# Substitutions in a helical minibinder against a GP-PDE domain protein

Target, a GP-PDE domain-containing protein from Oceanospirillales (possibly one domain of it): MKQLLLLMLSFSSFSRPLMIAHAGGGINGMNYTNSLEAMDANYAKGFRYFELDFSWTSDNELVCLHDWKKRFKKVFGYKLKKPLTFQQFQKILIKTKSVHPCTPETLAQWLIKHPDARVITDVKHNNLQAITKLRDYYPSMMPQFIIQFYQPYEYQALKKLGFKDLIWILYQYDGSKKSVITEAQKMNLVAISMRASQAKKKTYQQLLKLGKKIFVYTINKQDKVNKLHNIYGVTGFYTDFLNP

Starting binder, 94 residues: MSERIEALLRLVRSFGEYVRRDVPPGDREELSRAVEALERDPTLESAEALAEVLEGYYRRKREADDSRPIRYQARFALLLGKAVLEAMEAERRR

Structure prediction before any mutation:
Amino acid sequence: MKQLLLLMLSFSSFSRPLMIAHAGGGINGMNYTNSLEAMDANYAKGFRYFELDFSWTSDNELVCLHDWKKRFKKVFGYKLKKPLTFQQFQKILIKTKSVHPCTPETLAQWLIKHPDARVITDVKHNNLQAITKLRDYYPSMMPQFIIQFYQPYEYQALKKLGFKDLIWILYQYDGSKKSVITEAQKMNLVAISMRASQAKKKTYQQLLKLGKKIFVYTINKQDKVNKLHNIYGVTGFYTDFLNP
Amino acid sequence: MSERIEALLRLVRSFGEYVRRDVPPGDREELSRAVEALERDPTLESAEALAEVLEGYYRRKREADDSRPIRYQARFALLLGKAVLEAMEAERRR
């Protein structure tokens, strides 16, 4: 009995965890690029799951960008006082000699050419509006999207829009730890994504007993992946620089 | 049938389901039949038939409504059909 139980637990933890290329994954030591070059490089290494950040332009279009402040400067080398228009962003993409963050159009083209790839979306502002716009303009991408959402009320709205593959990511949620358990029981999720410190807590470990998967962001040391996977039952990891 | 072709067919089926919300049942049935025919008998001919169904549907839709969302939908439906054709052509050459 004890030997069979240990074998069953080992078998459950024996499969490799899912590795997710954070913001397209690292390229030439740089992270947060959300770029076609990063996606190409990491796809060639064997990644099939890509987390991408989306930001709104000042004229209400979307671009693959973490934010218009720190990460814009990281990618393009200078500061802005306010978000660009879409046309201004496209002009920067034409002129850049570095990396090319995606637009919805170039992302849709990339995804058709990589039909086994999946995109995990991260839209920090007006998520439902953004996802609805992407669905309406680029429906070919939707089967490849895994939608992250932040508040429980977004879950019902996304289900009503027809999305099935959903991740609840906790970095914006300010409800109690107990409420995470009770709300998750009402949801059919690909995973619940959290920080490593949260995944270790006894309260959040109860999610595993309820049949939920836990993903952890952002991990760049293999020893941490191994410990979180083998000891704490984490099955997915957002990474900048680890291999898939 | 290659893993790439299977993945593309899954995209075509799922794309059809997203489109179905605003499409008469007959057009959705035509798309479903074309996909099923390609899955059952994966040939260049069945892939061409699927691409023609996608092209024809969006050509008609644009004639009725040439709005910006419909133009984007039409372009990417054609790109998806072209991707299926290119994958089948590559498979035939092996």

The site comprised a target helix running from Glu105 to Lys113, the loop residue Pro115, and a largely helical stretch from Arg135 to Gln144. Binder helix 1 lay across target Pro115, Ser140 and Pro143, while helix 4 met Tyr137, Tyr138 and the Glu105 helix. All structures and outcomes here came from a prediction model, and binding was never measured. Each design was made from, and compared with, the best one so far, called the template.

## Helix 1 and positions outside the interface

The first design carried Ile70→Ser in helix 4, where the isoleucine had no steady target contact. It scored below the template, and the model could not place it on the target with confidence. Contacts did not explain this; losing a hydrophobic side chain may have unsettled the binder's own fold.

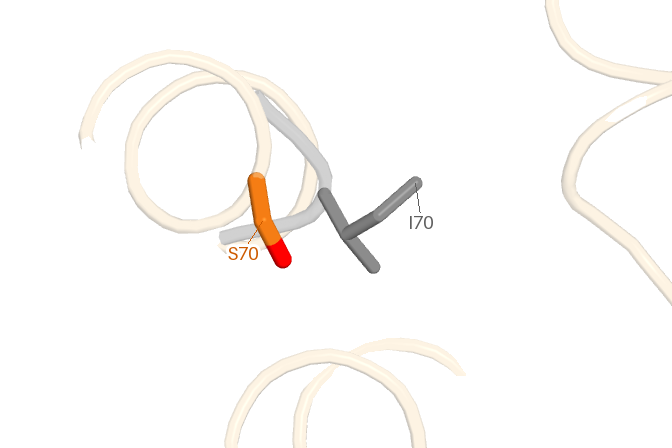
Ile70→Ser, with no target residue near enough to draw; close-ups show the old side chain in gray, the new in orange and target residues in blue. In every panel, a dashed line is a polar contact in that particular model; a bond that most other predictions lack is treated as absent in the text.

Tyr18→Glu replaced a helix 1 ring that only grazed target Pro139. This design was inferior by the score and had no reliable pose. A carboxylate may have been poorly suited to the nonpolar surface around the proline.

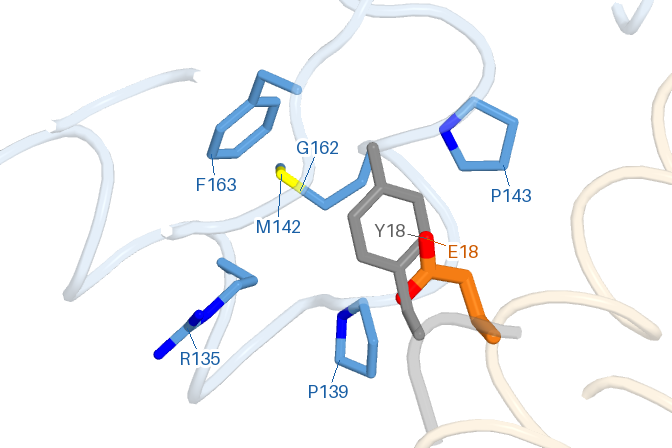
Tyr18→Glu, laid onto the template's pose, with target Arg135, Pro139, Met142 and Pro143.

The next design combined Leu11→Ser and Glu39→Leu. Leu11 had rested on target Pro143 and Gln144, while Glu39, in helix 2, had no lasting contact. The pair was expected to enhance affinity, and this design became the template. Binder Ser11 hydrogen-bonded to the backbone of target Ser140, and binder Ser14 gained a bond to the backbone of Pro139; Leu39 stayed out of the interface. Binder Phe15 lost its packing on Ser140, and Gln73 its bond to the Asp136 backbone. A small hydroxyl side chain plausibly let helix 1 reach exposed backbone, although neither substitution was tried alone.

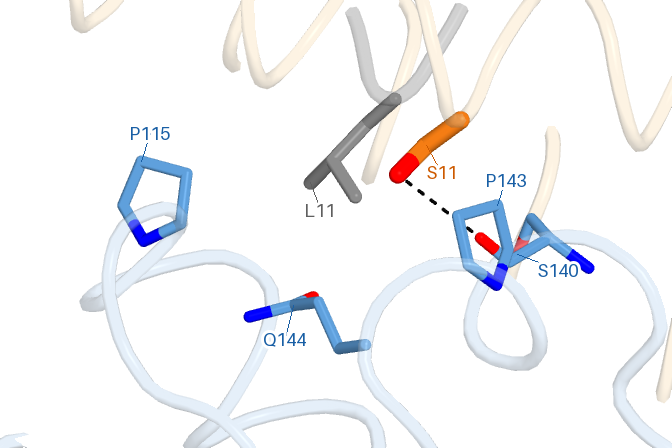
Leu11→Ser with target Pro115, Ser140, Pro143 and Gln144.

Ala7→Lys and Tyr18→Leu altered two residues that lay against target prolines, Pro115 and Pro139 respectively. The design scored far below the template, with its placement left uncertain. A long, charged lysine may not have fitted where a methyl group had met Pro115, but the leucine could also have been responsible.

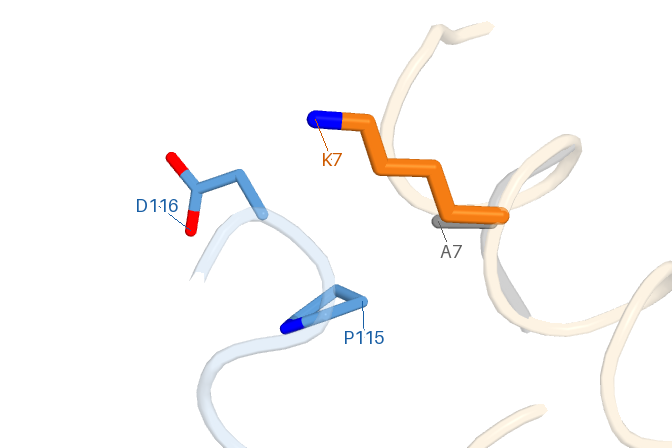
Ala7→Lys with target Pro115 and Asp116.

## Helix 4 and its neighbours

Pro69→Lys changed a residue packed against target Asp136 and Tyr137. The design was superior by the score and was carried forward. Lys69 kept both contacts, while a backbone-to-backbone hydrogen bond between binder Gln73 and Tyr137 disappeared. No added contact accounted for the gain, though a positive charge near Asp136 may have helped.

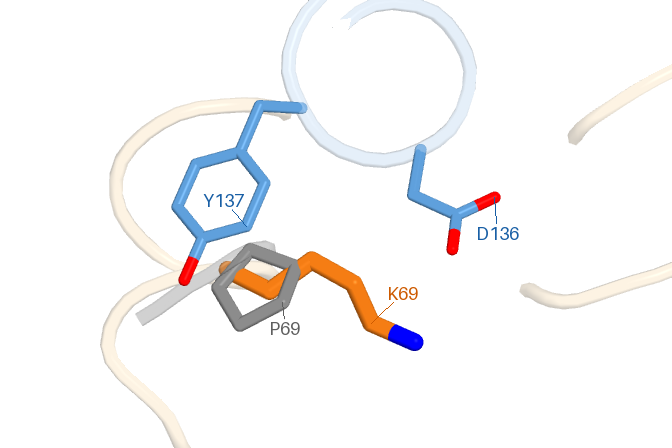
Pro69→Lys with target Asp136 and Tyr137.

Phe76→Ile replaced a ring that sat among target Glu105, Ala108, Gln109 and Tyr138. It was expected to enhance affinity greatly and gave the new template. Ile76 itself touched fewer residues, Ala108 and Tyr138, but binder Leu79 now reached Gln109 and Leu80 reached Ile112. The likely explanation was that a more compact hydrophobic side chain let the following turn of helix 4 settle against the target.

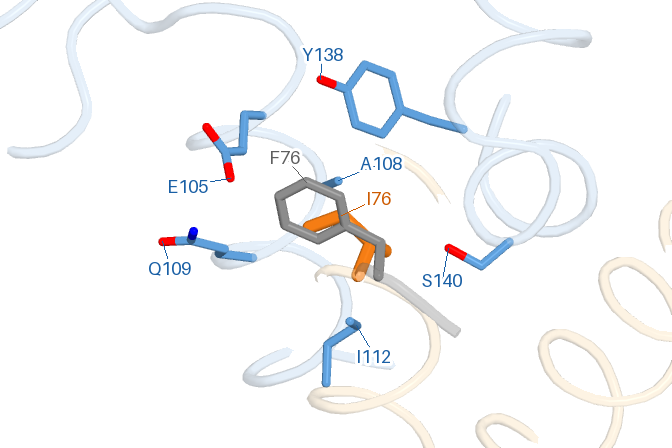
Phe76→Ile with target Glu105, Ala108, Gln109, Ile112, Tyr138 and Ser140.

One turn along, Leu79→Phe enlarged a residue in contact with target Gln109. The design scored about level with the template and was not kept. The ring spread over Gln109, Ile112 and Lys113, so there appeared to be room for it, but the wider contact brought no predicted benefit.

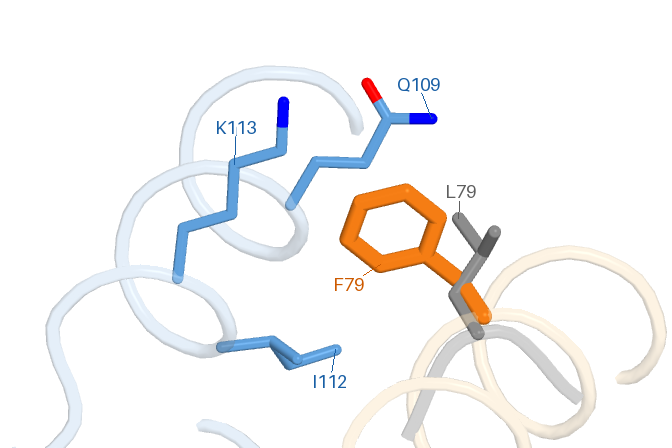
Leu79→Phe with target Gln109, Ile112 and Lys113.

Arg4→Val, Gln73→Trp and Leu80→Tyr came together. Arg4 had bonded to the backbone of target Lys113 and leaned on Pro115, Gln73 had bonded to the Asp136 backbone and lain against Tyr137, and Leu80 had touched Ile112. The design was far inferior by the score, and no dependable complex emerged. Lost hydrogen bonds or crowding by two large rings could have been the cause; their shares could not be separated.

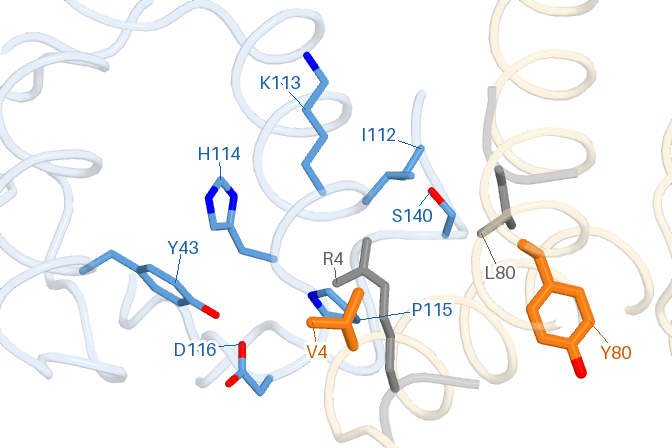
Arg4→Val and Leu80→Tyr, laid onto the template's pose, with target Ile112, Lys113, Pro115 and Ser140.

## Around target Arg135 to Pro139

Arg21→Leu removed a helix 1 charge that sat close to the like charge of target Arg135. Predicted affinity was essentially unchanged, and the template stayed. Leu21 made no steady contact, while binder Tyr18 came to rest on Arg135. The apparent repulsion had probably cost little, perhaps because water screened it.

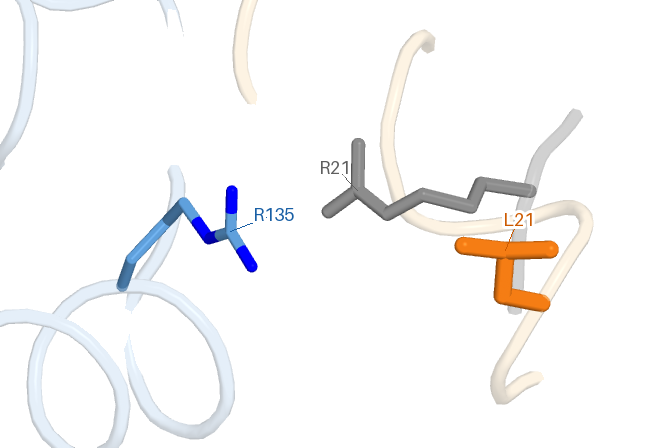
Arg21→Leu with target Arg135.

Gln73→Met changed only the residue that bonded to the backbone of target Asp136 and packed on Tyr137. It was expected to reduce affinity sharply, and the model found no convincing pose. Methionine is similar in size to glutamine but lacks its amide, which suggested that this spot needed a hydrogen-bonding group suited to the target backbone.

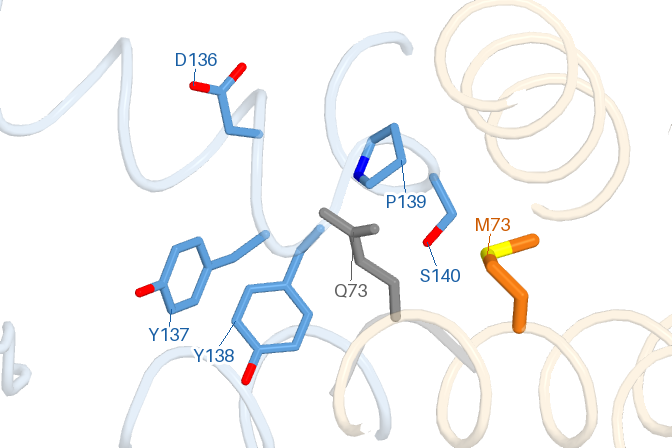
Gln73→Met, laid onto the template's pose, with target Asp136, Tyr137, Tyr138, Pro139 and Ser140.

Another design joined Tyr18→Gly, Arg68→Pro and Met88→Phe. Tyr18 had packed on target Pro139, Arg68 had formed a salt bridge with target Glu61, and Met88 had no regular contact. It scored above the template and replaced it, with all three substitutions retained. Gly18 just brushed Pro139, and neither Pro68 nor Phe88 engaged the target steadily. Elsewhere, binder Arg21 packed on Arg135, and binder Tyr72 gained a hydrogen bond to Gln90 and packing on Glu105. Gln73 lost its contacts with the Asp136 backbone and the Tyr137 residue, though later comparisons showed it bonded to the Tyr137 backbone. The binder seemed to have shifted its seating, but no one substitution could be credited. The tyrosine at 18 and the Glu61 salt bridge were dispensable in this combination.

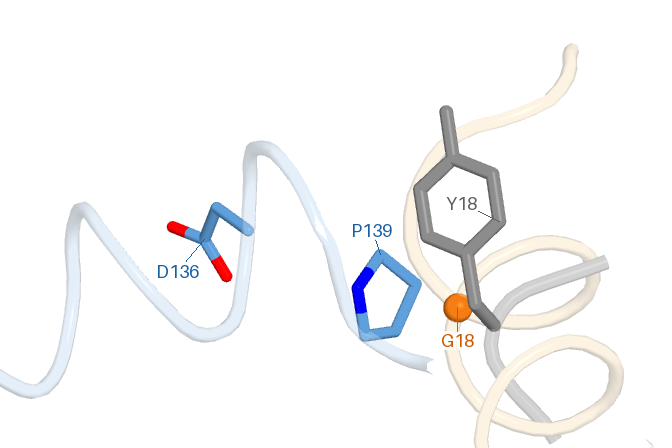
Tyr18→Gly with target Asp136 and Pro139.

## The pocket at target Ala108 and Tyr138, and the interface rim

In the current template, Ile76 contacted target Glu105, Ala108, Gln109 and Tyr138. Ile76→Tyr scored far below it and could not be positioned reliably. Together with the earlier phenylalanine, this suggested that the pocket was too tight for an aromatic ring.

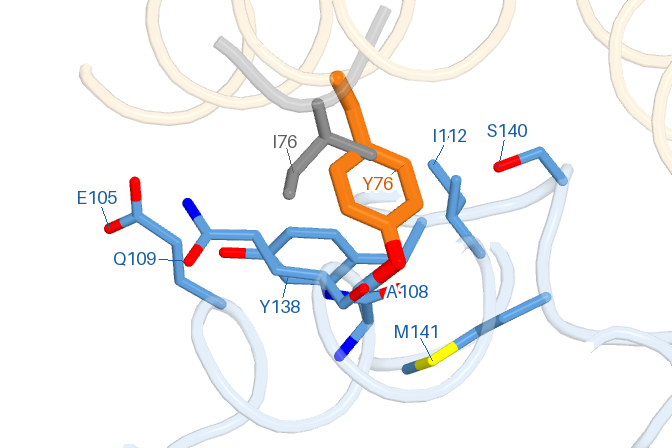
Ile76→Tyr with target Glu105, Ala108, Gln109, Ile112, Tyr138 and Ser140.

Ile76→Leu exchanged the same pocket residue for its isomer. The design was inferior by the score. Leu76 still met Ala108, Gln109 and Tyr138 but no longer Glu105, and binder Gln73 lost its bond to the Tyr137 backbone. Shape apparently mattered as well as volume, with isoleucine's branch close to the main chain fitting better.

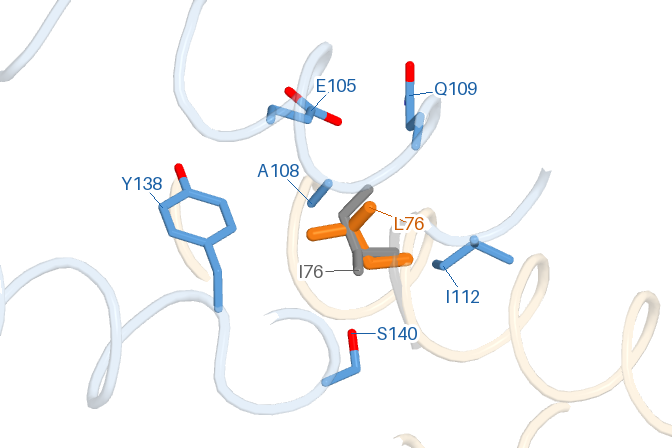
Ile76→Leu with target Glu105, Ala108, Gln109, Ile112, Tyr138 and Ser140.

Asp22→Ser, Gln73→Arg and Ile76→Ser were made together. Asp22 had lain near the like charge of target Asp136, Gln73 had bonded to the Tyr137 backbone, and Ile76 had filled the pocket. A large reduction in affinity was expected for this design. Ser22 scarcely reached Asp136, Arg73 lay on Tyr137 without the hydrogen bond, and Ser76 touched only Tyr138. Binder Leu79 lost Ile112, while Lys69 gained a salt bridge to target Glu61. An underfilled pocket and the missing bond probably outweighed the better charge pairing, though the effects were not isolated.

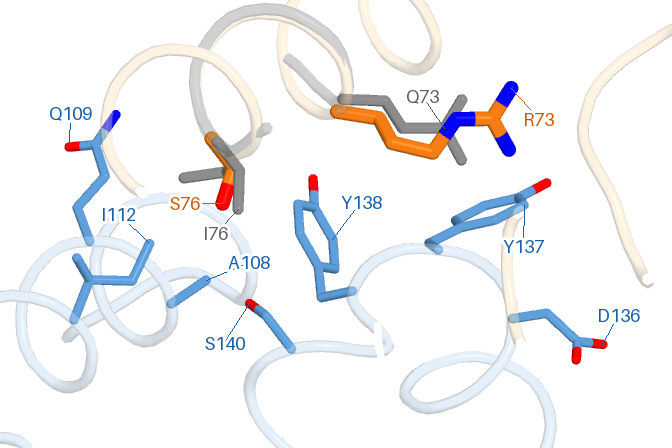
Ile76→Ser and Gln73→Arg with target Ala108, Gln109, Ile112, Asp136, Tyr137 and Tyr138.

Arg4→Gln, Arg10→Lys and Asp22→His all fell in helix 1. The arginines had rested on target Pro115 and Pro143 respectively, and Asp22 had been near Asp136. The design was indistinguishable by the score and was not adopted. Gln4 kept only a glancing contact with Pro115, Lys10 stayed on Pro143, and His22 packed on Pro139. These positions seemed tolerant, unless small gains and losses had cancelled.

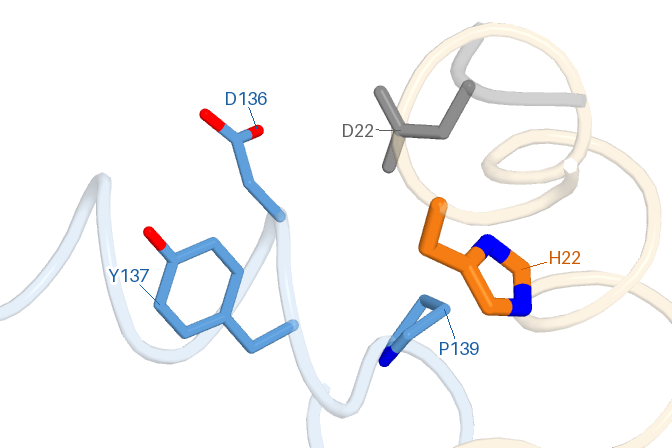
Asp22→His, with the template laid onto the new pose, near target Asp136, Tyr137 and Pro139.

## What the predictions favored

The best design carried Leu11→Ser, Tyr18→Gly, Glu39→Leu, Arg68→Pro, Pro69→Lys, Phe76→Ile and Met88→Phe. It scored far above the starting binder, and its interface was modelled with confidence.

Final binder: MSERIEALLRSVRSFGEGVRRDVPPGDREELSRAVEALLRDPTLESAEALAEVLEGYYRRKREADDSPKIRYQARIALLLGKAVLEAFEAERRR

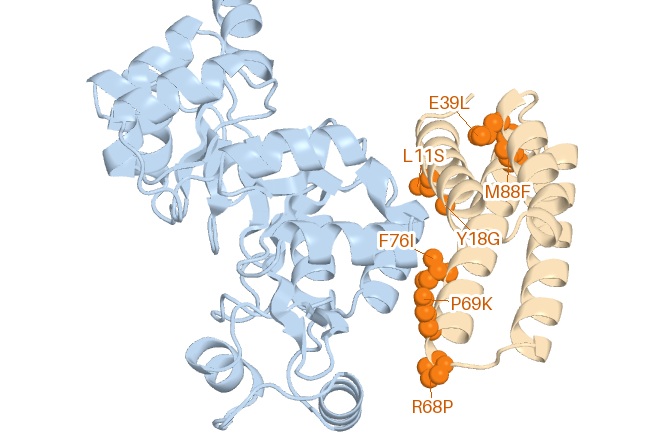
The final complex, with the target in pale blue, the binder in pale orange and side chains that differ from the start as orange spheres.

On helix 4, the predictions favored isoleucine at binder position 76, against target Ala108 and Tyr138, flanked by Leu79 and Leu80 on Ile112. Glutamine was favored at 73, bonded to the target backbone, and lysine over proline at 69. Binder Tyr72 bonded to target Gln90 and Arg75 paired with Glu105, although neither was varied.

On helix 1, the favored arrangement had Ser11 and Ser14 bonded to the backbone of target Ser140 and Pro139, with Ala7 and Leu8 against Pro115. The changes to avoid were aromatic rings or leucine at 76, and probably serine too, along with methionine at 73, glutamate at 18 and serine at 70. Extra bulk at 79, or removing like charges at 21 and 22, offered no predicted gain in affinity in the designs tried.